Mutating an antibody Fv against a lipoyl-binding domain

The target is a lipoyl-binding domain-containing protein from Corynebacterium: MDIFAPFAGHVRFEVVDGQSVAAGEHLAVVEAVKIEAPVAAPGPGVVRRDAAENFSAVAGGDLLLHLDELPDTRDRTGGAEL

The starting heavy (HC) and light (LC) chains, each numbered sequentially: VH: QVQLQESGPGLVKPSETLSLTCTVSGFSVSSYMLHWVRQAPGKGLEWLGVIKVGEPVLYNTPFTSRLTISVDTSKNQFSLKLSSVTAADTAVYYCARSRNDAFDHWGQGTLVTVSS VL: EIVLTQSPDFQSVTPKEKVTITCRASQSAKRDVHWYQQKPDQSPKLLIKHASVLESGIPSRFSGSGSGTDFTLTINSLEAEDAATYYCQQSFDLPMTFGQGTKLEIK

The predicted pose of the binder on its target:
């Protein structure tokens, strides 16, 4: 799934290409003059960073990265492990 | 083959403007973030700033009043001008390209000496 | 501003030994720390990006680890050609900054 900038600003990535993330894990921060907004993973997945570098200018709705979705292992295992 | 090459005068008088050009081949200056980094003799590396075509230039804070970075897409070049130089600006100046947030290619560097 | 402090400043090492260089950030740089090698009168050369990703063409004896504030460059069996100065660099926050460098010499 594609992950988009919530508004115009400069992006700072908190993940690297090929990194696995859990739901809610921060992928990036978009920074404007008075506003910082974290961009969180909507579910577990593997990051593909084939777009902007840190400190790139972005517009709202610009593609930040792609998240290759994975099944939530906690849901499949009944939450036996953390 | 990706290459970057710095050029400009090796000697600059105090209070004058240091001017360097980086000539790029093997990629377009329009496609990457492009950086200037310097190294005083026997010292470590200091990041000066970054340009990407179509975006505002970002400068290291001590240099915001003296430093201008610009790009010439028709010549595939980008440039540095540092005004009001002193002996503290004597350094080897590098141009570099970043990819995946890291400086993956550097020029050979050019020594600029600020001296009367 | 994120200050990077390397340790040690200087190390004299024997070939085939394991070498560890550390880089400590004054605040979290996440995984946005990169490592460079610089030989005398040469430009820096990228070795490791994002703390642990080996750059293409770099020998596998080089590795990196860490996140947050503590980062490590390891040379797992030192070769004579590895005598150089090594720098960490962060790209998480502006201004981008470098560590002060670690000089390795061969005994």

However plausible they look, the structures and binding effects here are computed, not measured.

1. What does HC Leu58→Arg + HC Ser98→Ile do to the starting design? Predicted binding is about unchanged, so the start remains the parent sequence. HC Arg58 trades a glancing contact with target Phe55 for a hydrogen bond to target His10. But HC Ile98 lacks serine's hydrogen bond to target Glu53, and HC Asp101 loses contacts with target Glu53 and Asn54, so gains and losses may cancel.

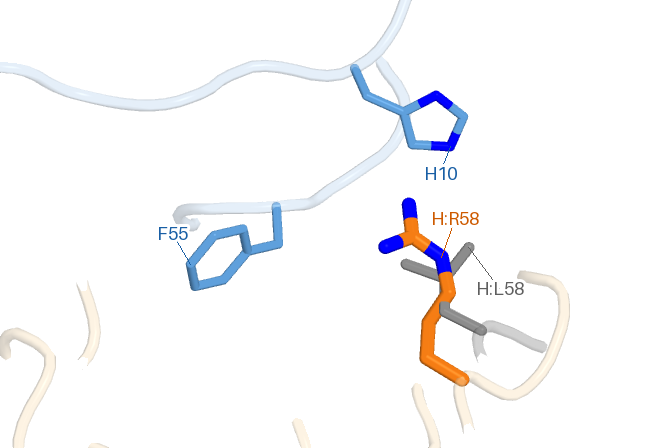
HC Leu58→Arg, with the old side chain gray, the new one orange, and target His10 and Phe55 blue. Each close-up shows one of several predicted models, with close polar atoms joined by dashes; the text goes by what most predictions agree on, which may be fewer bonds.

2. How does HC Asp101→Leu + LC Asp93→Glu fare? It is predicted to weaken binding greatly, and no reliable bound structure emerges. HC Asp101 forms a salt bridge with target Arg49, which leucine cannot replace. LC Glu93 keeps the charge that pairs with target Arg12, making the leucine the likelier culprit, though neither mutation is tested alone.

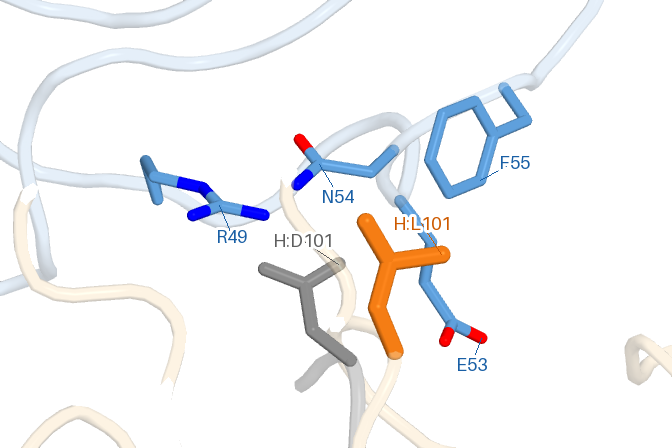
HC Asp101→Leu, laid onto the parent's pose, with target Arg49, Glu53 and Asn54.

3. What about HC Asn100→Arg + LC His50→Phe? This mutant comes out roughly level in the prediction and is not kept. Where asparagine only grazes target Glu53, HC Arg100 lies against target Arg49 and Asp50 and makes hydrogen bonds to Glu53 and the Arg49 backbone. LC Phe50 covers target Val16 as histidine does. Meanwhile HC Ser98 and HC Asp101 lose their hydrogen bonds to target Glu53, perhaps offsetting the gains.

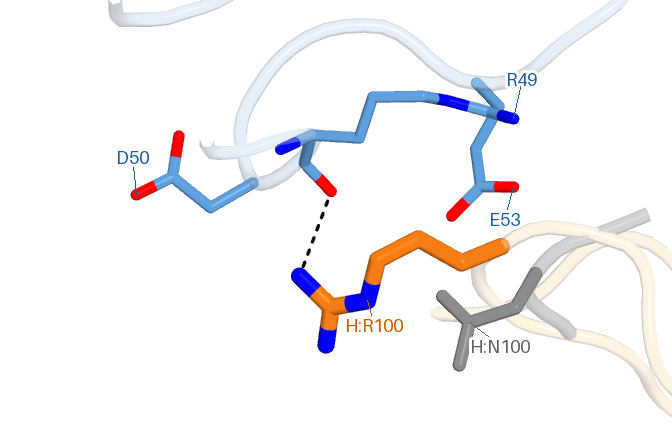
HC Asn100→Arg beside target Arg49, Asp50 and Glu53.

4. And if the same positions take HC Asn100→Ala + LC His50→Met? The mutant falls far behind in the prediction, with no dependable placement on the target. A flat ring at LC 50, histidine or phenylalanine, may suit target Val16 better than flexible methionine, or the alanine may alter the third HC loop.

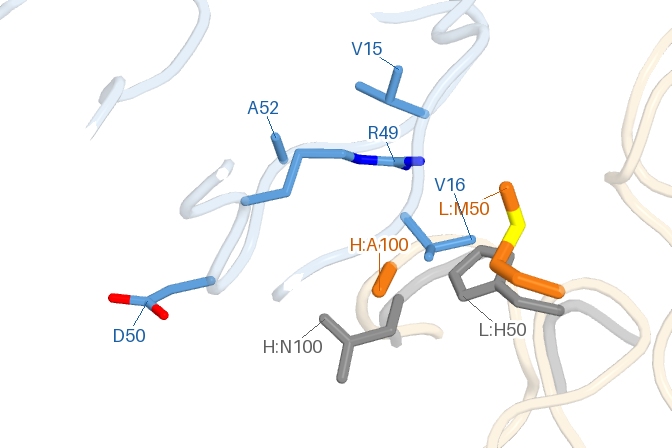
LC His50→Met + HC Asn100→Ala with target Val16, Arg49 and Asp50.

5. What follows from LC Asp32→Glu + LC Phe92→Leu? The pair is predicted to destabilize the complex severely, leaving its geometry uncertain. In the parent sequence, LC Asp32 hydrogen-bonds to target Asn54 and LC Phe92 rests against target Arg12. A longer acid may miss that bond, and leucine offers arginine no aromatic face.

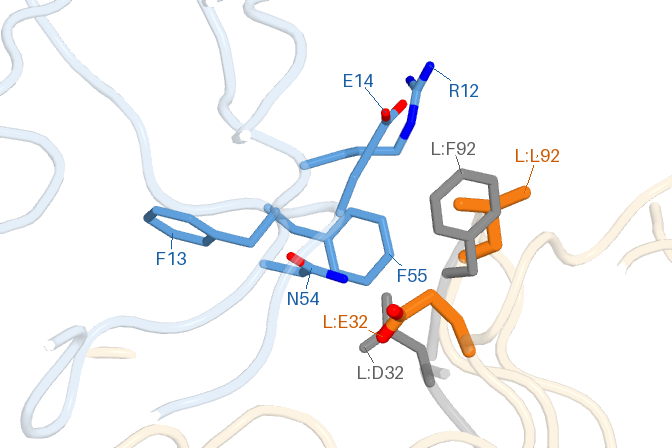
LC Asp32→Glu + LC Phe92→Leu near target Arg12, Glu14 and Asn54.

6. Where does HC Met33→His + HC Leu58→Ile land? It comes out ahead in the prediction and becomes the parent sequence. HC His33 touches target Glu53 and Ser56, where methionine touches Glu53 and Phe55. HC Ile58, like leucine, only brushes target Phe55, and HC Asp101 loses its backbone hydrogen bond to target Glu53. These shifts do not readily explain the gain.

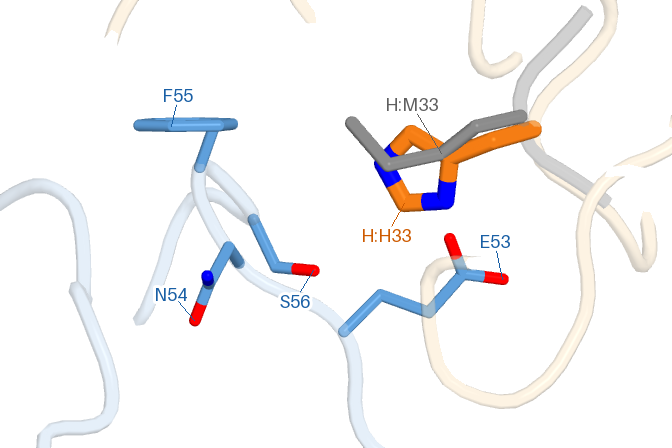
HC Met33→His beside target Glu53, Phe55 and Ser56.

7. What happens with HC His33→Phe + HC Asp101→Trp? Binding is predicted to weaken sharply, and the mutant cannot be placed with confidence. Tryptophan removes the charge facing target Arg49, and both mutations add bulk near target Glu53, which may crowd that loop.

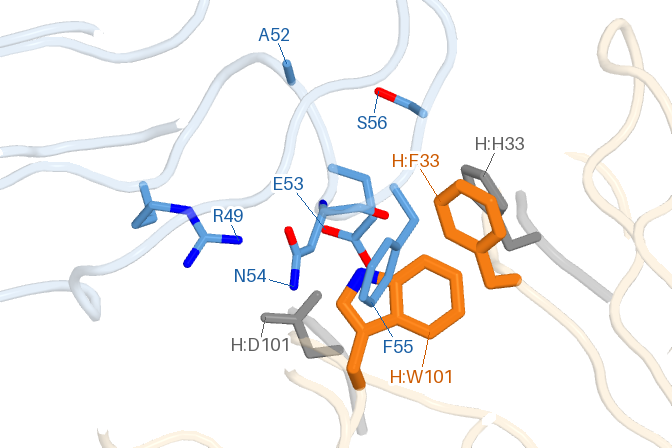
HC His33→Phe + HC Asp101→Trp with target Arg49, Glu53 and Ser56.

8. How does the complex respond to HC Asp101→Arg + LC Phe92→Trp? It is predicted to be strongly destabilized, with no trustworthy structure to inspect. HC Arg101 would put a positive charge opposite target Arg49, probably turning attraction into repulsion. The effect of the larger ring near target Arg12 cannot be separated out.

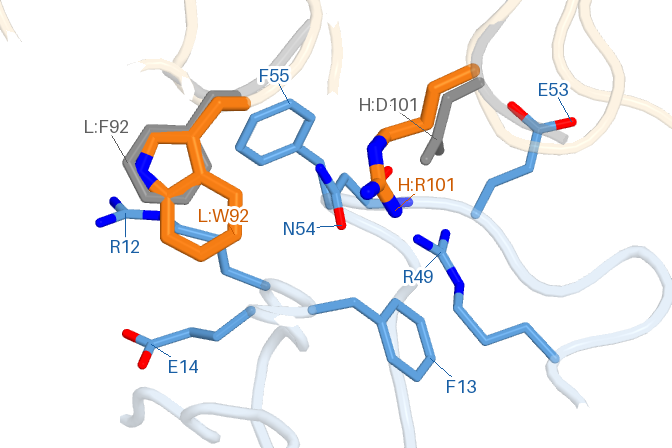
HC Asp101→Arg + LC Phe92→Trp, laid onto the parent's pose, with target Arg12 and Arg49.

9. What would you expect of HC Asn100→Leu + LC Phe92→Leu? It comes out far behind in the prediction, its binding mode unresolved. HC Asn100 only skims target Asp50, Ala51 and Glu53. As in mutant 5, losing the ring against target Arg12 may be costly, although an effect on the HC loop remains possible.

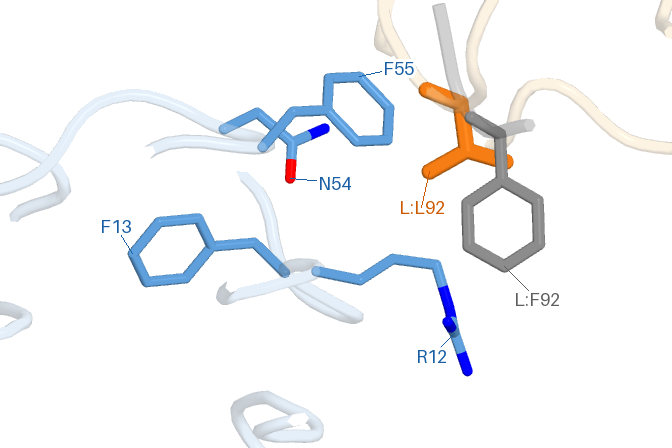
LC Phe92→Leu near target Arg12, Phe13 and Phe55.

10. What comes of HC His33→Gln + HC Asp101→Val? The pair is predicted to destabilize the complex greatly, and no clear arrangement emerges. Valine is close to aspartate in size but cannot pair with target Arg49, again suggesting that the charge matters. Glutamine may also fit target Glu53 and Ser56 less well than histidine.

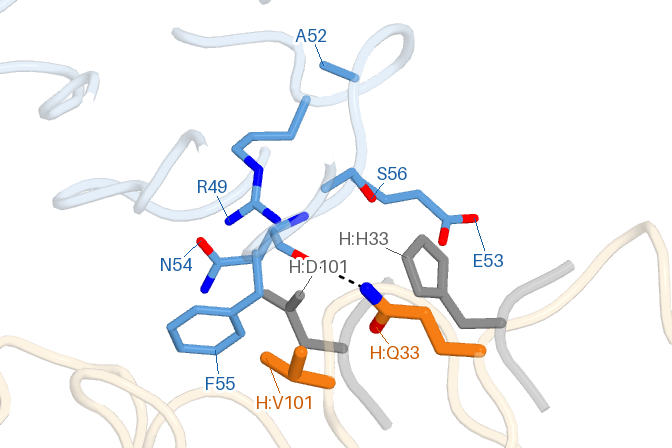
HC His33→Gln + HC Asp101→Val with target Arg49, Glu53 and Ser56.

11. Which way does HC Ser98→His + LC Phe92→Ile go? It is predicted to weaken binding substantially and yields no convincing complex. Histidine may not fit where the small serine hydrogen-bonds to target Glu53, and isoleucine again leaves target Arg12 without its aromatic partner.

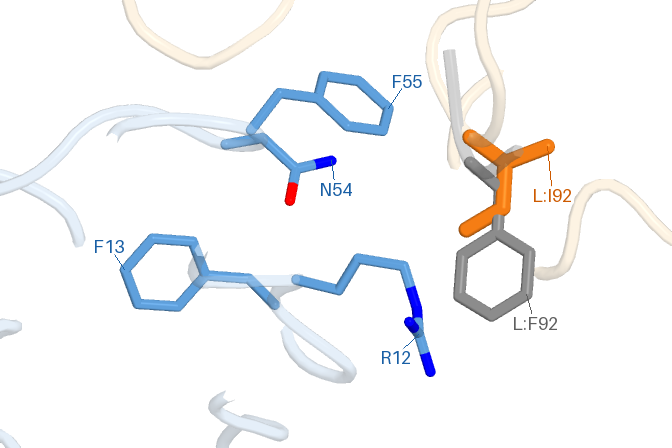
LC Phe92→Ile near target Arg12, Asn54 and Phe55.

12. How about HC His33→Lys + HC Ile58→Leu? This mutant lands far behind in the prediction, with no reliable placement. Leucine at HC 58 is tolerated in the starting design, so suspicion falls on the lysine. Although target Glu53 is nearby, burying a charge where histidine meets target Glu53 and Ser56 may cost more than it returns.

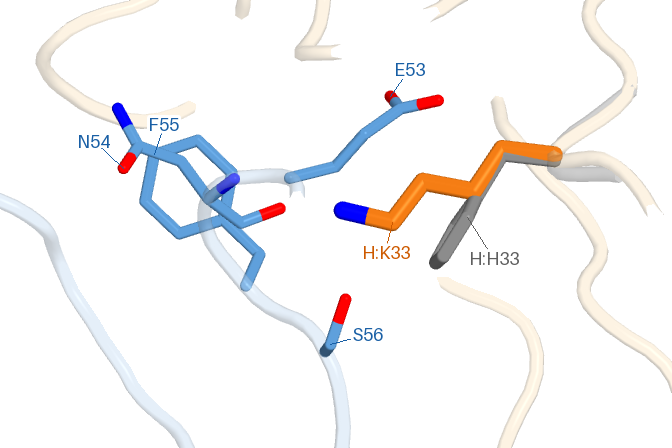
HC His33→Lys, laid onto the parent's pose, with target Glu53, Phe55 and Ser56.

13. What is the effect of HC Arg99→Met + HC Asp101→Tyr? Predicted binding is much weaker, and the bound structure is uncertain. HC Arg99 bonds to target Glu53 through its backbone, which methionine could in principle do too. Losing the salt bridge from HC Asp101 to target Arg49 is the likelier cause.

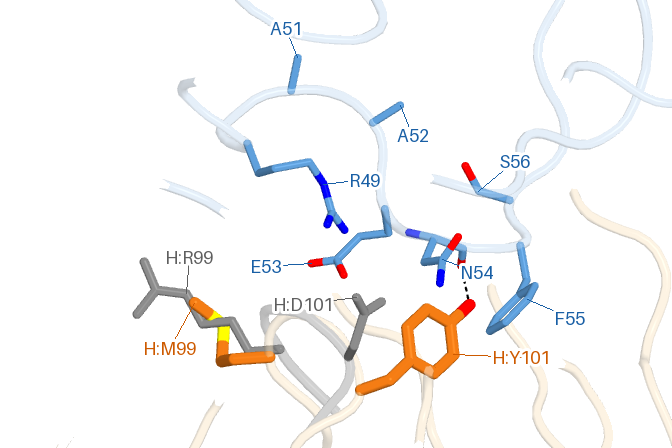
HC Arg99→Met + HC Asp101→Tyr with target Arg49, Glu53 and Asn54.

14. Where does LC Asp32→Phe + LC Phe92→Tyr lead? It is predicted to strengthen binding greatly and becomes the parent sequence. In place of aspartate's hydrogen bond to target Asn54, LC Phe32 spreads over target Phe13, Glu14, Val16 and Asn54. LC Tyr92 keeps a ring against target Arg12 and adds a hydrogen bond to target Glu14, which also gains a salt bridge from LC Lys30. Broader packing and the removal of an acid near target Glu14 plausibly both help, though the mutations' shares cannot be separated.

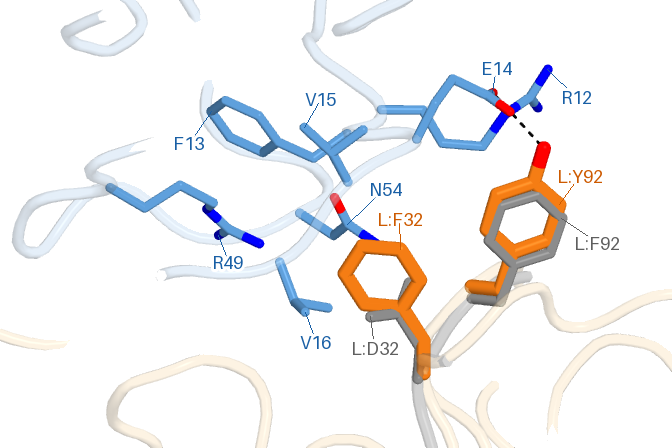
LC Asp32→Phe + LC Phe92→Tyr with target Arg12, Phe13, Glu14, Val16 and Asn54.

15. What do you make of HC His33→Met + LC Ala29→Val? It is predicted to stabilize the complex, and both mutations enter the parent sequence. HC Met33 touches target Glu53, where histidine by this stage touches Ser56. Neither residue at LC 29 steadily contacts the target, and HC Ser98 and HC Asp101 lose hydrogen bonds. The contacts do not account for the gain; valine might help shape the first LC loop.

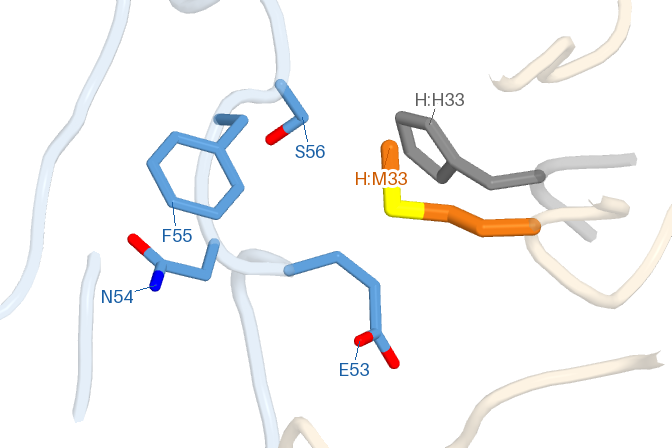
HC His33→Met beside target Glu53, Phe55 and Ser56.

16. How does LC Phe32→Leu + LC Tyr92→Arg compare? It comes out behind in the prediction. LC Phe32 covers target Phe13 through Val16, whereas leucine reaches only Val16. LC Arg92 forms a salt bridge with target Glu14, but LC Lys30 loses its own, and the arginine sits close to the like charge of target Arg12. Reduced packing and repulsion probably outweigh the hydrogen bonds that the HC gains.

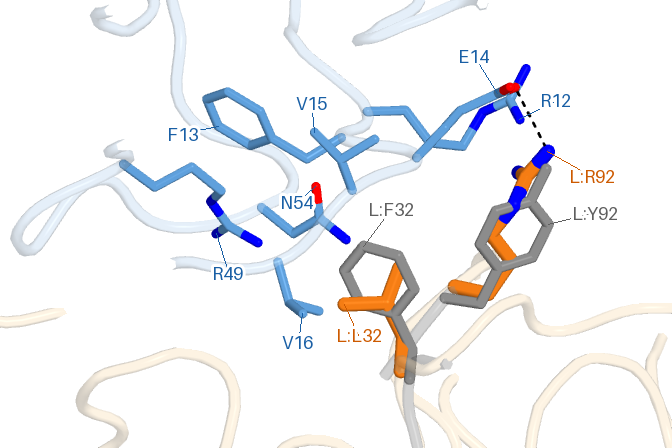
LC Phe32→Leu + LC Tyr92→Arg with target Arg12, Glu14 and Val16.

17. And LC Phe32→Asp + LC Tyr92→Phe? This reversal of mutant 14 is predicted to weaken binding greatly. LC Asp32 only grazes target Arg12, Phe13 and Asn54, and LC Arg31 loses its contact with target Val16. LC Phe92 still meets target Arg12 but has no hydroxyl for Glu14. New HC contacts apparently cannot make up for uncovering this stretch.

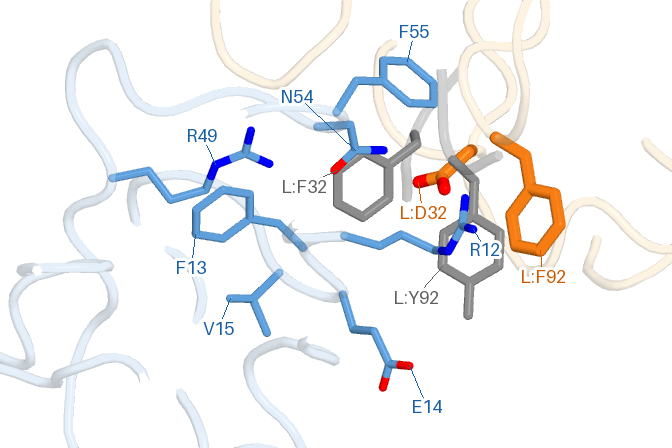
LC Phe32→Asp + LC Tyr92→Phe with target Arg12, Phe13, Glu14 and Asn54.

The best design overall is mutant 15, far ahead of the start in the prediction. It carries HC Leu58→Ile + LC Ala29→Val + LC Asp32→Phe + LC Phe92→Tyr, with HC 33 back at methionine.

Its sequence is: VH: QVQLQESGPGLVKPSETLSLTCTVSGFSVSSYMLHWVRQAPGKGLEWLGVIKVGEPVIYNTPFTSRLTISVDTSKNQFSLKLSSVTAADTAVYYCARSRNDAFDHWGQGTLVTVSS VL: EIVLTQSPDFQSVTPKEKVTITCRASQSVKRFVHWYQQKPDQSPKLLIKHASVLESGIPSRFSGSGSGTDFTLTINSLEAEDAATYYCQQSYDLPMTFGQGTKLEIK

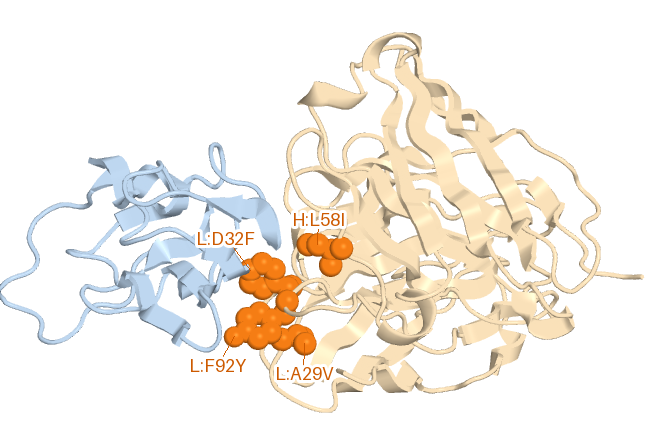
The final complex, with the target pale blue, the binder pale orange, and side chains that differ from the start as orange spheres.

So what does this target want from a binder? The predictions favor phenylalanine at LC 32 across target Phe13 to Val16, together with tyrosine at LC 92 bonding to target Arg12 and Glu14, and LC Lys30 pairing with that glutamate. They also favor aspartate at HC 101 opposite target Arg49: every mutant replacing it falls far behind, though each carries a second mutation. In support, a ring at LC 50 meets target Val16, nonpolar LC Leu94 and LC Met96 meet target Phe55, HC Glu55 bonds to the backbone of target Ala57, and methionine or histidine suits HC 33. The predictions argue against a neutral or positive residue at HC 101, an acid at LC 32, an aliphatic or positive side chain at LC 92, and lysine at HC 33.